# Mutating a nanobody against a short chain dehydrogenase

The target is a short chain dehydrogenase from Saliniramus fredricksonii.

Target sequence: MAEFAGRAGGIDAVFAKAGMGLSAPGTDAGDPEEWERMVRVNVLGVLWTVKAAMPHLKQRVGHLLLTGSAAGRRHIPGSVYGASKWFVHGYGGNLSEEMKLFGGRCTIIAPGMVDTPFFDEPKPDKLKPEDVARAALFALDSDPRCGVNEIFLMPTQ

Starting nanobody, numbered sequentially along the chain: QVQLVESGGGLVQAGGSLRLSCAASGRTSSIFAMGWFRQAPGKEREFVAAIIWIGGRTYYADSVKGRFTISRDNAKNTVYLQMNSLKPEDTAVYYCAATDLGITLLDVPELYAYWGQGTQVTVSS

This is the structural model for those sequences.
Amino acid sequence: MAEFAGRAGGIDAVFAKAGMGLSAPGTDAGDPEEWERMVRVNVLGVLWTVKAAMPHLKQRVGHLLLTGSAAGRRHIPGSVYGASKWFVHGYGGNLSEEMKLFGGRCTIIAPGMVDTPFFDEPKPDKLKPEDVARAALFALDSDPRCGVNEIFLMPTQ
Amino acid sequence: QVQLVESGGGLVQAGGSLRLSCAASGRTSSIFAMGWFRQAPGKEREFVAAIIWIGGRTYYADSVKGRFTISRDNAKNTVYLQMNSLKPEDTAVYYCAATDLGITLLDVPELYAYWGQGTQVTVSS
Repeated sequence: MAEFAGRAGGIDAVFAKAGMGLSAPGTDAGDPEEWERMVRVNVLGVLWTVKAAMPHLKQRVGHLLLTGSAAGRRHIPGSVYGASKWFVHGYGGNLSEEMKLFGGRCTIIAPGMVDTPFFDEPKPDKLKPEDVARAALFALDSDPRCGVNEIFLMPTQ
Repeated sequence: QVQLVESGGGLVQAGGSLRLSCAASGRTSSIFAMGWFRQAPGKEREFVAAIIWIGGRTYYADSVKGRFTISRDNAKNTVYLQMNSLKPEDTAVYYCAATDLGITLLDVPELYAYWGQGTQVTVSS
């Protein structure tokens, strides 16, 4: 039985990573050991998970959801984390093309800031996990002829 | 770190009902979906039902559709399996499982990272 390393595919994976990896912004202040752990989770973990899932996705003509980020769509000063989300967006787009060969689908859910229990202070004007989940359900409920490739969400504030 | 603990198994006569519970603890905010699998002696583990944690969308194996209902209680971080019209063929160890992977293949046990210890359900004729 394949062992899943990393938890990059779920909505809460983005939430958990915001808490674990990078205690300082920017290259100058960054900790290479934290960077290594973050890359292992956000990049390698996604690759390993998709590799383990791919035979099943092919057999069942499945639908894969990946968690992107607004940080994977914007250039943000000091965001080494954001570079890992650029990887997810690039890979997810390529996965959509790869999976089309057997009729499968890959959707990237790309939220901005989400109010989560990880933060010391609540962020009541930001997205809620429910907003992100609703976007995911929209993609899952779409007719198989419809490839919902990316859903981008931002808080209005 | 997600721990799953099942309860509610037991012996019941054919046609009867049981309700299984699965309490989740630890990093439950990472859960995308939870499901139930079962394994009868000499058989492979098979999918029973799954629920996407947020939104509550449900999926069922054909063999249990119309008889079993999966549901959740967000406040208690608990998933339930209501089993009605039980048949001797439903006799198995029932396992609760959870995944943090956003995928529609909720009937594939290899894609679930967290598993409970199992609870025995025995349906007598």

All structures and binding outcomes here are computed, not measured.

## 1. p.Arg27Lys

The starting design has no reliable pose, so the contacts of its CDR1 residue Arg27 are unknown. What does lysine do here?

Prediction: Predicted affinity is essentially unchanged, and the pose remains unresolved. Exchanging one positive side chain for another apparently adds nothing. The starting sequence remains the working design.

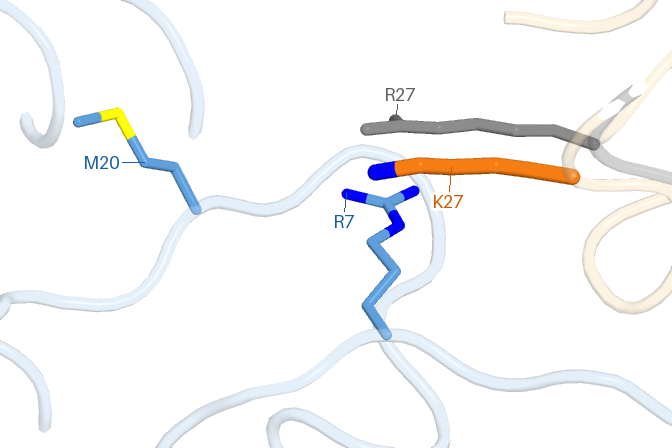
Close-up of p.Arg27Lys, with the old side chain gray, the new one orange, and target Arg7 and Met20 blue. In every panel, a dashed line is a polar contact in that particular model; the discussion ignores those that don't recur across predictions.

## 2. p.Gly55Glu, p.Leu105Trp, p.Asp107Gly

Still without known contacts, the binder gains an acid in CDR2, while CDR3 gains a large ring and loses an acid. How does it fare?

Prediction: Predicted affinity falls, and the mutant is dropped. No dependable pose emerges to explain the loss or separate the three mutations.

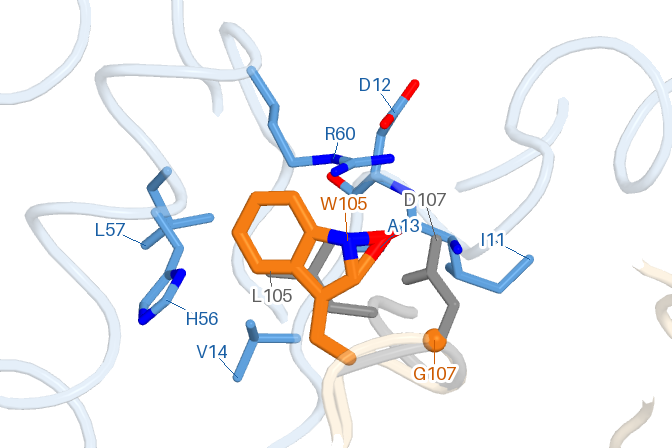
The mutations p.Leu105Trp and p.Asp107Gly, old binder overlaid on the new pose, with target residues including His56, Leu57 and Arg60.

## 3. p.Ser29Phe

Binder Ser29, in CDR1, has no assignable partner. What follows when this small polar residue becomes aromatic?

Prediction: Predicted affinity rises, and this becomes the working design. A credible pose appears, with Phe29 against target Pro117 and Phe118. Their nonpolar rings plausibly give the loop a foothold.

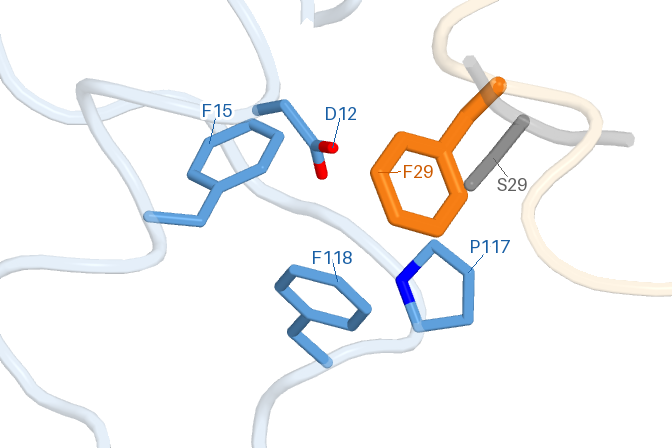
The p.Ser29Phe site with target Asp12, Phe15, Pro117 and Phe118.

## 4. p.Val108Asn

In CDR3, binder Val108 rests against target His56. What is the effect of a polar amide there?

Prediction: The mutation lowers predicted affinity, so Val108 stays. The pose becomes uncertain, perhaps because asparagine covers the histidine ring less well than valine's methyl groups do.

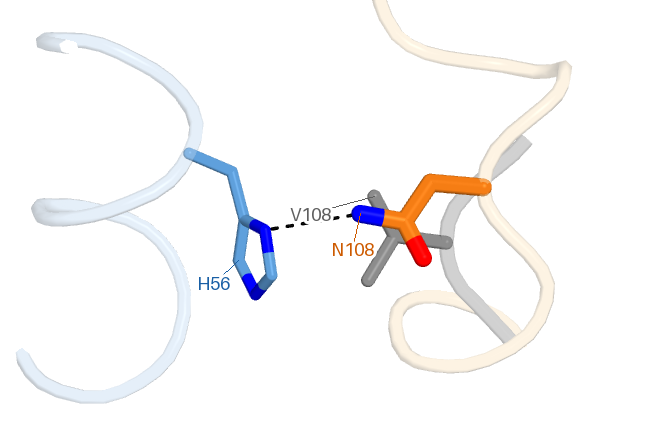
The p.Val108Asn site with target His56.

## 5. p.Gly102Phe

Binder Gly102, in CDR3, makes a main-chain hydrogen bond with the backbone of target Leu65. What happens when it acquires an aromatic side chain?

Prediction: Predicted affinity falls, and Gly102 is kept. The mutant has no trustworthy placement. Backbone pairing brings the chains close together, probably leaving too little room for a ring.

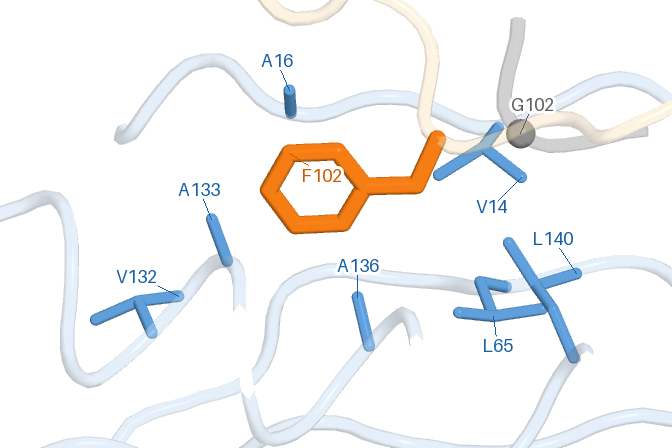
The p.Gly102Phe site with target residues including Val14, Leu65 and Ala136.

## 6. p.Gly55Thr, p.Leu101Trp, p.Gly102Phe

Binder Gly55 grazes target Leu137, while CDR3 residues Leu101 and Gly102 meet target Thr49 and the Leu65 backbone, respectively. What does enlarging all three do?

Prediction: Predicted affinity falls steeply, no clear pose survives, and the mutant is discarded. The loss exceeds that from p.Gly102Phe alone, suggesting that threonine, tryptophan or both add further crowding.

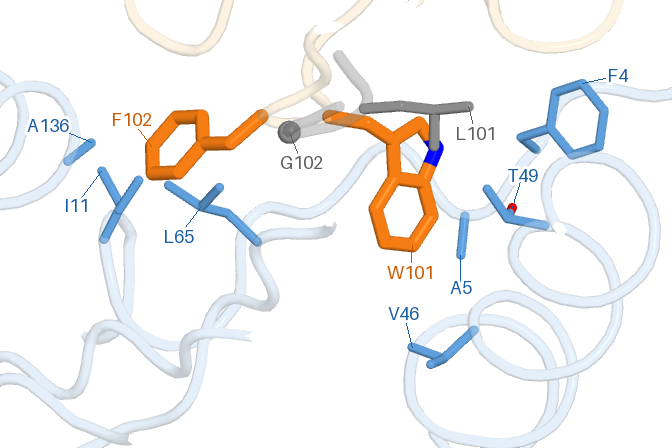
The p.Gly102Phe and p.Leu101Trp sites with target residues including Val46, Thr49 and Leu65.

## 7. p.Ser30Thr

Binder Ser30, in CDR1, has no lasting contact with the target. Does an extra methyl group matter?

Prediction: Predicted affinity holds about level, so serine stays. The binder repositions and Thr30 brushes target Ala13, probably too lightly to contribute.

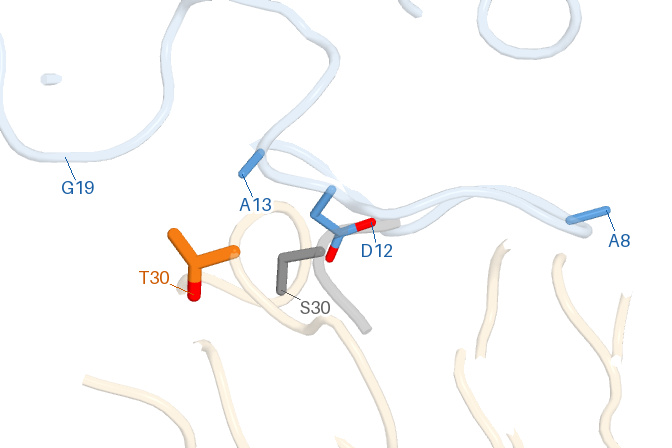
The p.Ser30Thr site with target Ala8, Asp12, Ala13 and Gly19.

## 8. p.Leu101Ile

Binder Leu101 lies against Thr49 on a target helix. What comes of moving its branch point closer to the backbone?

Prediction: There is little change in predicted affinity, and the working design stands. Despite a shifted pose, Ile101 still meets target Thr49, which seems to accept either isomer.

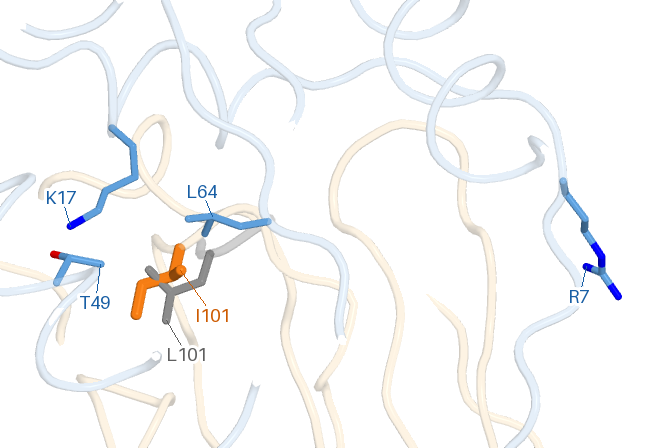
The p.Leu101Ile site with target Arg7, Lys17, Thr49 and Leu64.

## 9. p.Leu111Ala

Binder Leu111, in CDR3, covers target Ala53. How does trimming it to a methyl group affect the design?

Prediction: A large fall in predicted affinity follows, so Leu111 is retained. The pose is no longer well defined. Because the target's alanine is so short, the binder probably has to supply the reach.

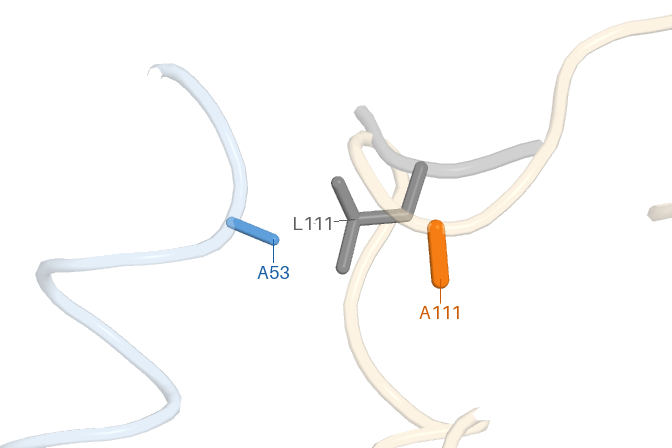
The p.Leu111Ala site with target Ala53.

## 10. p.Ser30Pro

Binder Ser30 lacks a steady partner in the working design. What if proline constrains the loop here?

Prediction: Predicted affinity stays about the same, and proline is not adopted. In an altered pose, Pro30 contacts target Phe15 and Ala16, while binder Phe29 leaves target Phe118. The gain and loss may cancel.

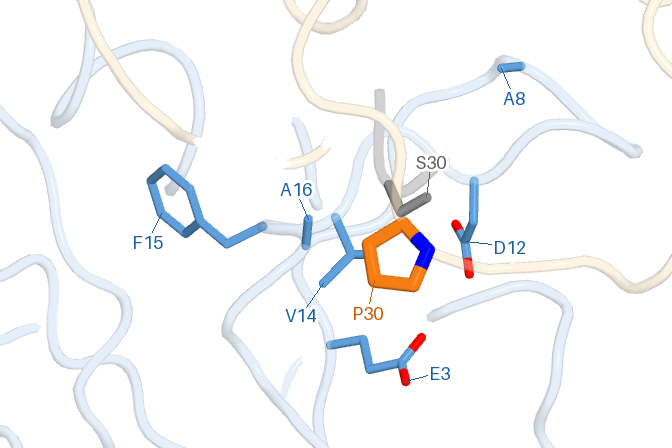
The p.Ser30Pro site with target residues including Phe15 and Ala16.

## 11. p.Ile103Glu

Binder Ile103, in CDR3, nestles against target Leu57 and Leu64. How does glutamate compare?

Prediction: Predicted affinity falls sharply, and Ile103 stays. No convincing pose remains. Placing a carboxylate between leucines would likely strip away its water without offering a compensating charge.

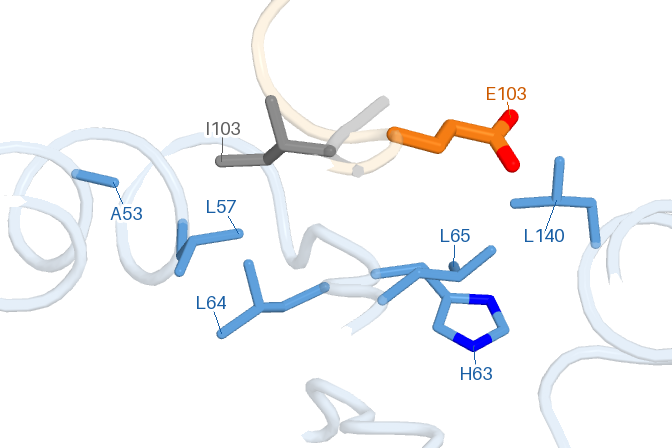
The p.Ile103Glu mutant laid onto the earlier pose, with target residues including Leu57 and Leu64.

## 12. p.Ile103Val, p.Leu105Phe, p.Asp107Gly

Binder Ile103 contacts target Leu57 and Leu64, and binder Leu105 lies against target His56, Leu57 and Arg60. That arginine also forms a salt bridge with binder Asp107. What results from resizing both hydrophobic residues and removing the acid?

Prediction: Together they lower predicted affinity, and none is kept. The pose becomes doubtful. Glycine cannot form the salt bridge, but altered packing could equally be responsible.

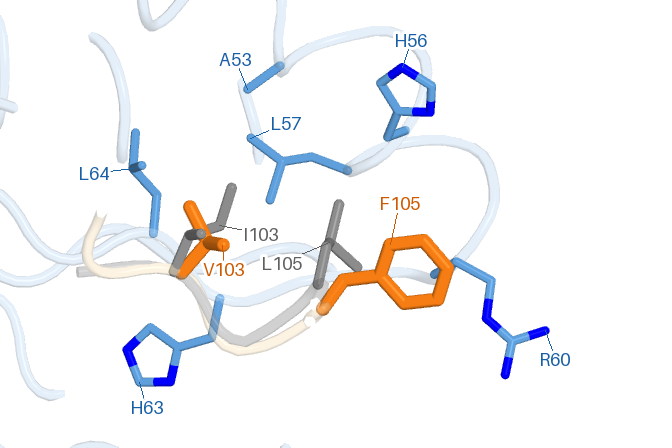
The p.Leu105Phe and p.Ile103Val sites with target residues including His56, Leu57, Arg60 and Leu64.

## 13. p.Leu105Val

Binder Leu105 sits against target His56, Leu57 and Arg60. What happens when it alone is shortened?

Prediction: Predicted affinity rises greatly, giving a new working design. Val105 keeps the same partners, but the pose shifts. Binder Phe29 gains a backbone hydrogen bond with target Ala13, binder Phe32 reaches target Leu140, and binder Thr104 meets target His63. The smaller side chain may let both loops settle more snugly.

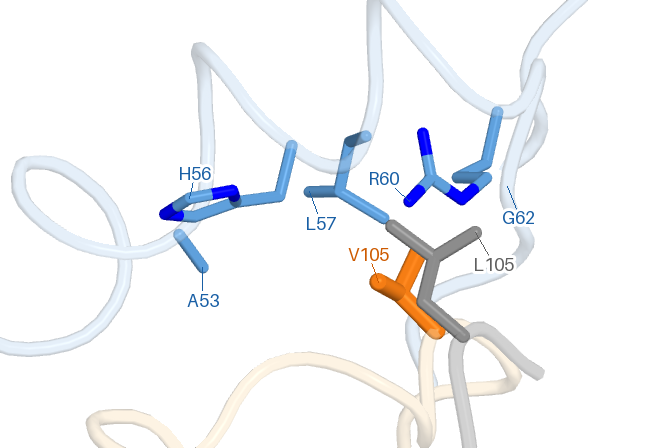
The p.Leu105Val site with target residues including His56, Leu57 and Arg60.

## 14. p.Arg57Lys

Binder Arg57, in CDR2, forms a salt bridge with target Asp141. Does the type of positive side chain matter?

Prediction: Predicted affinity hardly moves, and arginine stays. Lys57 finds no stable partner. The backbone bond from binder Phe29 to target Ala13 also disappears, as does the packing of binder Asp100 against target Lys17. These losses do not explain the level result, though they suggest that the bridge is dispensable.

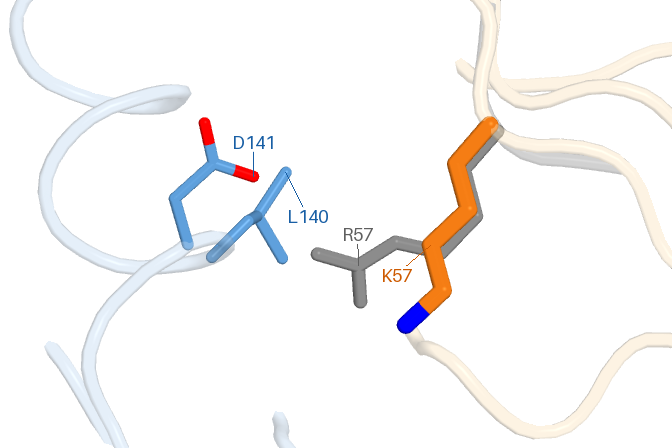
The p.Arg57Lys site with target Leu140 and Asp141.

## 15. p.Ile31Thr, p.Gly55Val, p.Val105Leu

Binder Ile31, in CDR1, skims target Ala13, and binder Gly55 skims target Leu137. Binder Val105 contacts target His56, Leu57 and Arg60. What if the first turns polar and the others grow?

Prediction: Predicted affinity falls a long way, and the mutant is set aside. Thr31 has no persistent contact, Val55 presses on target Leu137, and Leu105 keeps valine's partners. The pose moves, costing binder Phe29 its bond to target Ala13, and binder Phe32 and Asp100 their packing on target Leu140 and Lys17. Restoring leucine is a likely cause, given mutant 13, although the other mutations may contribute.

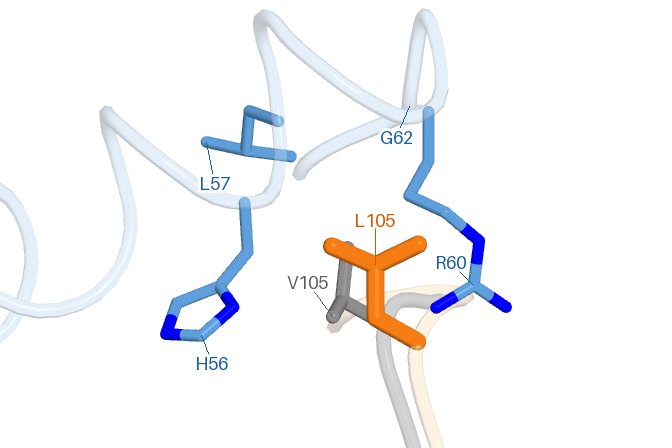
The p.Val105Leu site with target His56, Leu57, Arg60 and Gly62.

## 16. p.Arg27Lys, p.Phe29Val, p.Leu101Ile

Binder Arg27 has no regular partner. Binder Phe29 pairs backbones with target Ala13 and leans on target Ala16, while binder Leu101 contacts target Thr49 and Leu64. How does this combination fare?

Prediction: Predicted affinity rises, and all three mutations enter the working design. Lys27 remains free, Val29 only grazes target Asp12, and Ile101 retains target Thr49. In the shifted pose, binder Trp53 gains contact with target Ala13. Better overall seating may be the reason, but no single mutation can be credited.

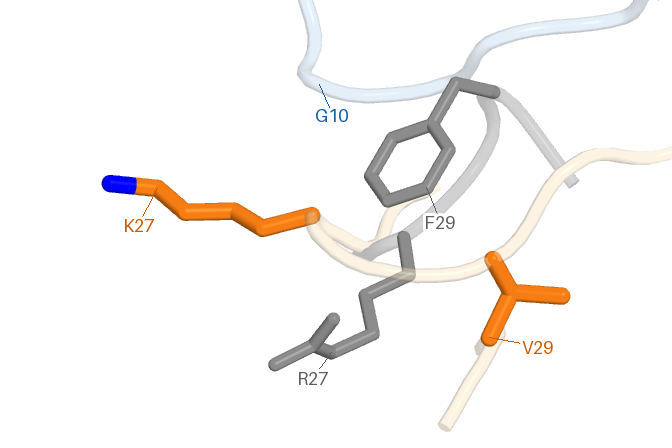
The mutations p.Phe29Val and p.Arg27Lys, old binder overlaid on the new pose, with target Gly10.

## What the target wants from a binder

Mutant 16 is the best design overall, with a confidently modelled interface and predicted affinity far above the start. It carries p.Arg27Lys, p.Ser29Val, p.Leu101Ile and p.Leu105Val.

Final sequence: QVQLVESGGGLVQAGGSLRLSCAASGKTVSIFAMGWFRQAPGKEREFVAAIIWIGGRTYYADSVKGRFTISRDNAKNTVYLQMNSLKPEDTAVYYCAATDIGITVLDVPELYAYWGQGTQVTVSS

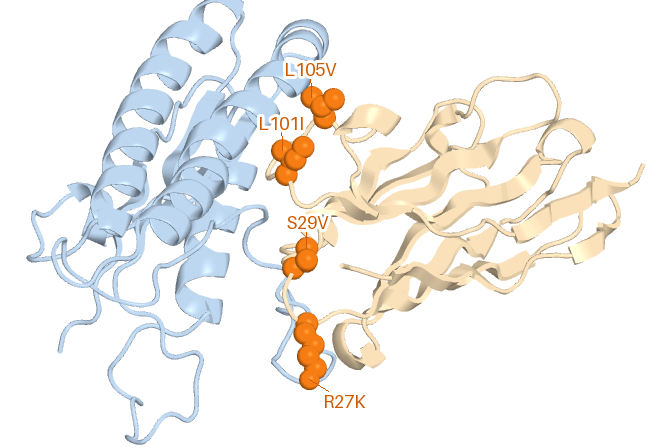
The final complex, target pale blue and binder pale orange, with side chains that differ from the start as orange spheres.

The predictions favor a CDR3 with closely fitted aliphatic side chains along the target helix from Thr49 to Arg60: leucine or isoleucine at binder position 101, then Ile103, compact Val105, Val108 and Leu111. Binder Gly102 and Thr104 pair with the target strand at Leu65 and His63. Binder Asp100 and Asp107 form salt bridges with target Lys17 and Arg60, though neither acid is tested alone.

CDR1 and CDR2 add nonpolar contacts around target Ile11, Ala13 and Leu140. Binder position 29 appears to suit a hydrophobic residue, while positions 27, 30 and 57 tolerate the substitutions tried.

In the binder, the predictions argue against bulk at 102, negative charge at 103, side chains larger than valine at 105, a polar amide at 108 and truncation at 111.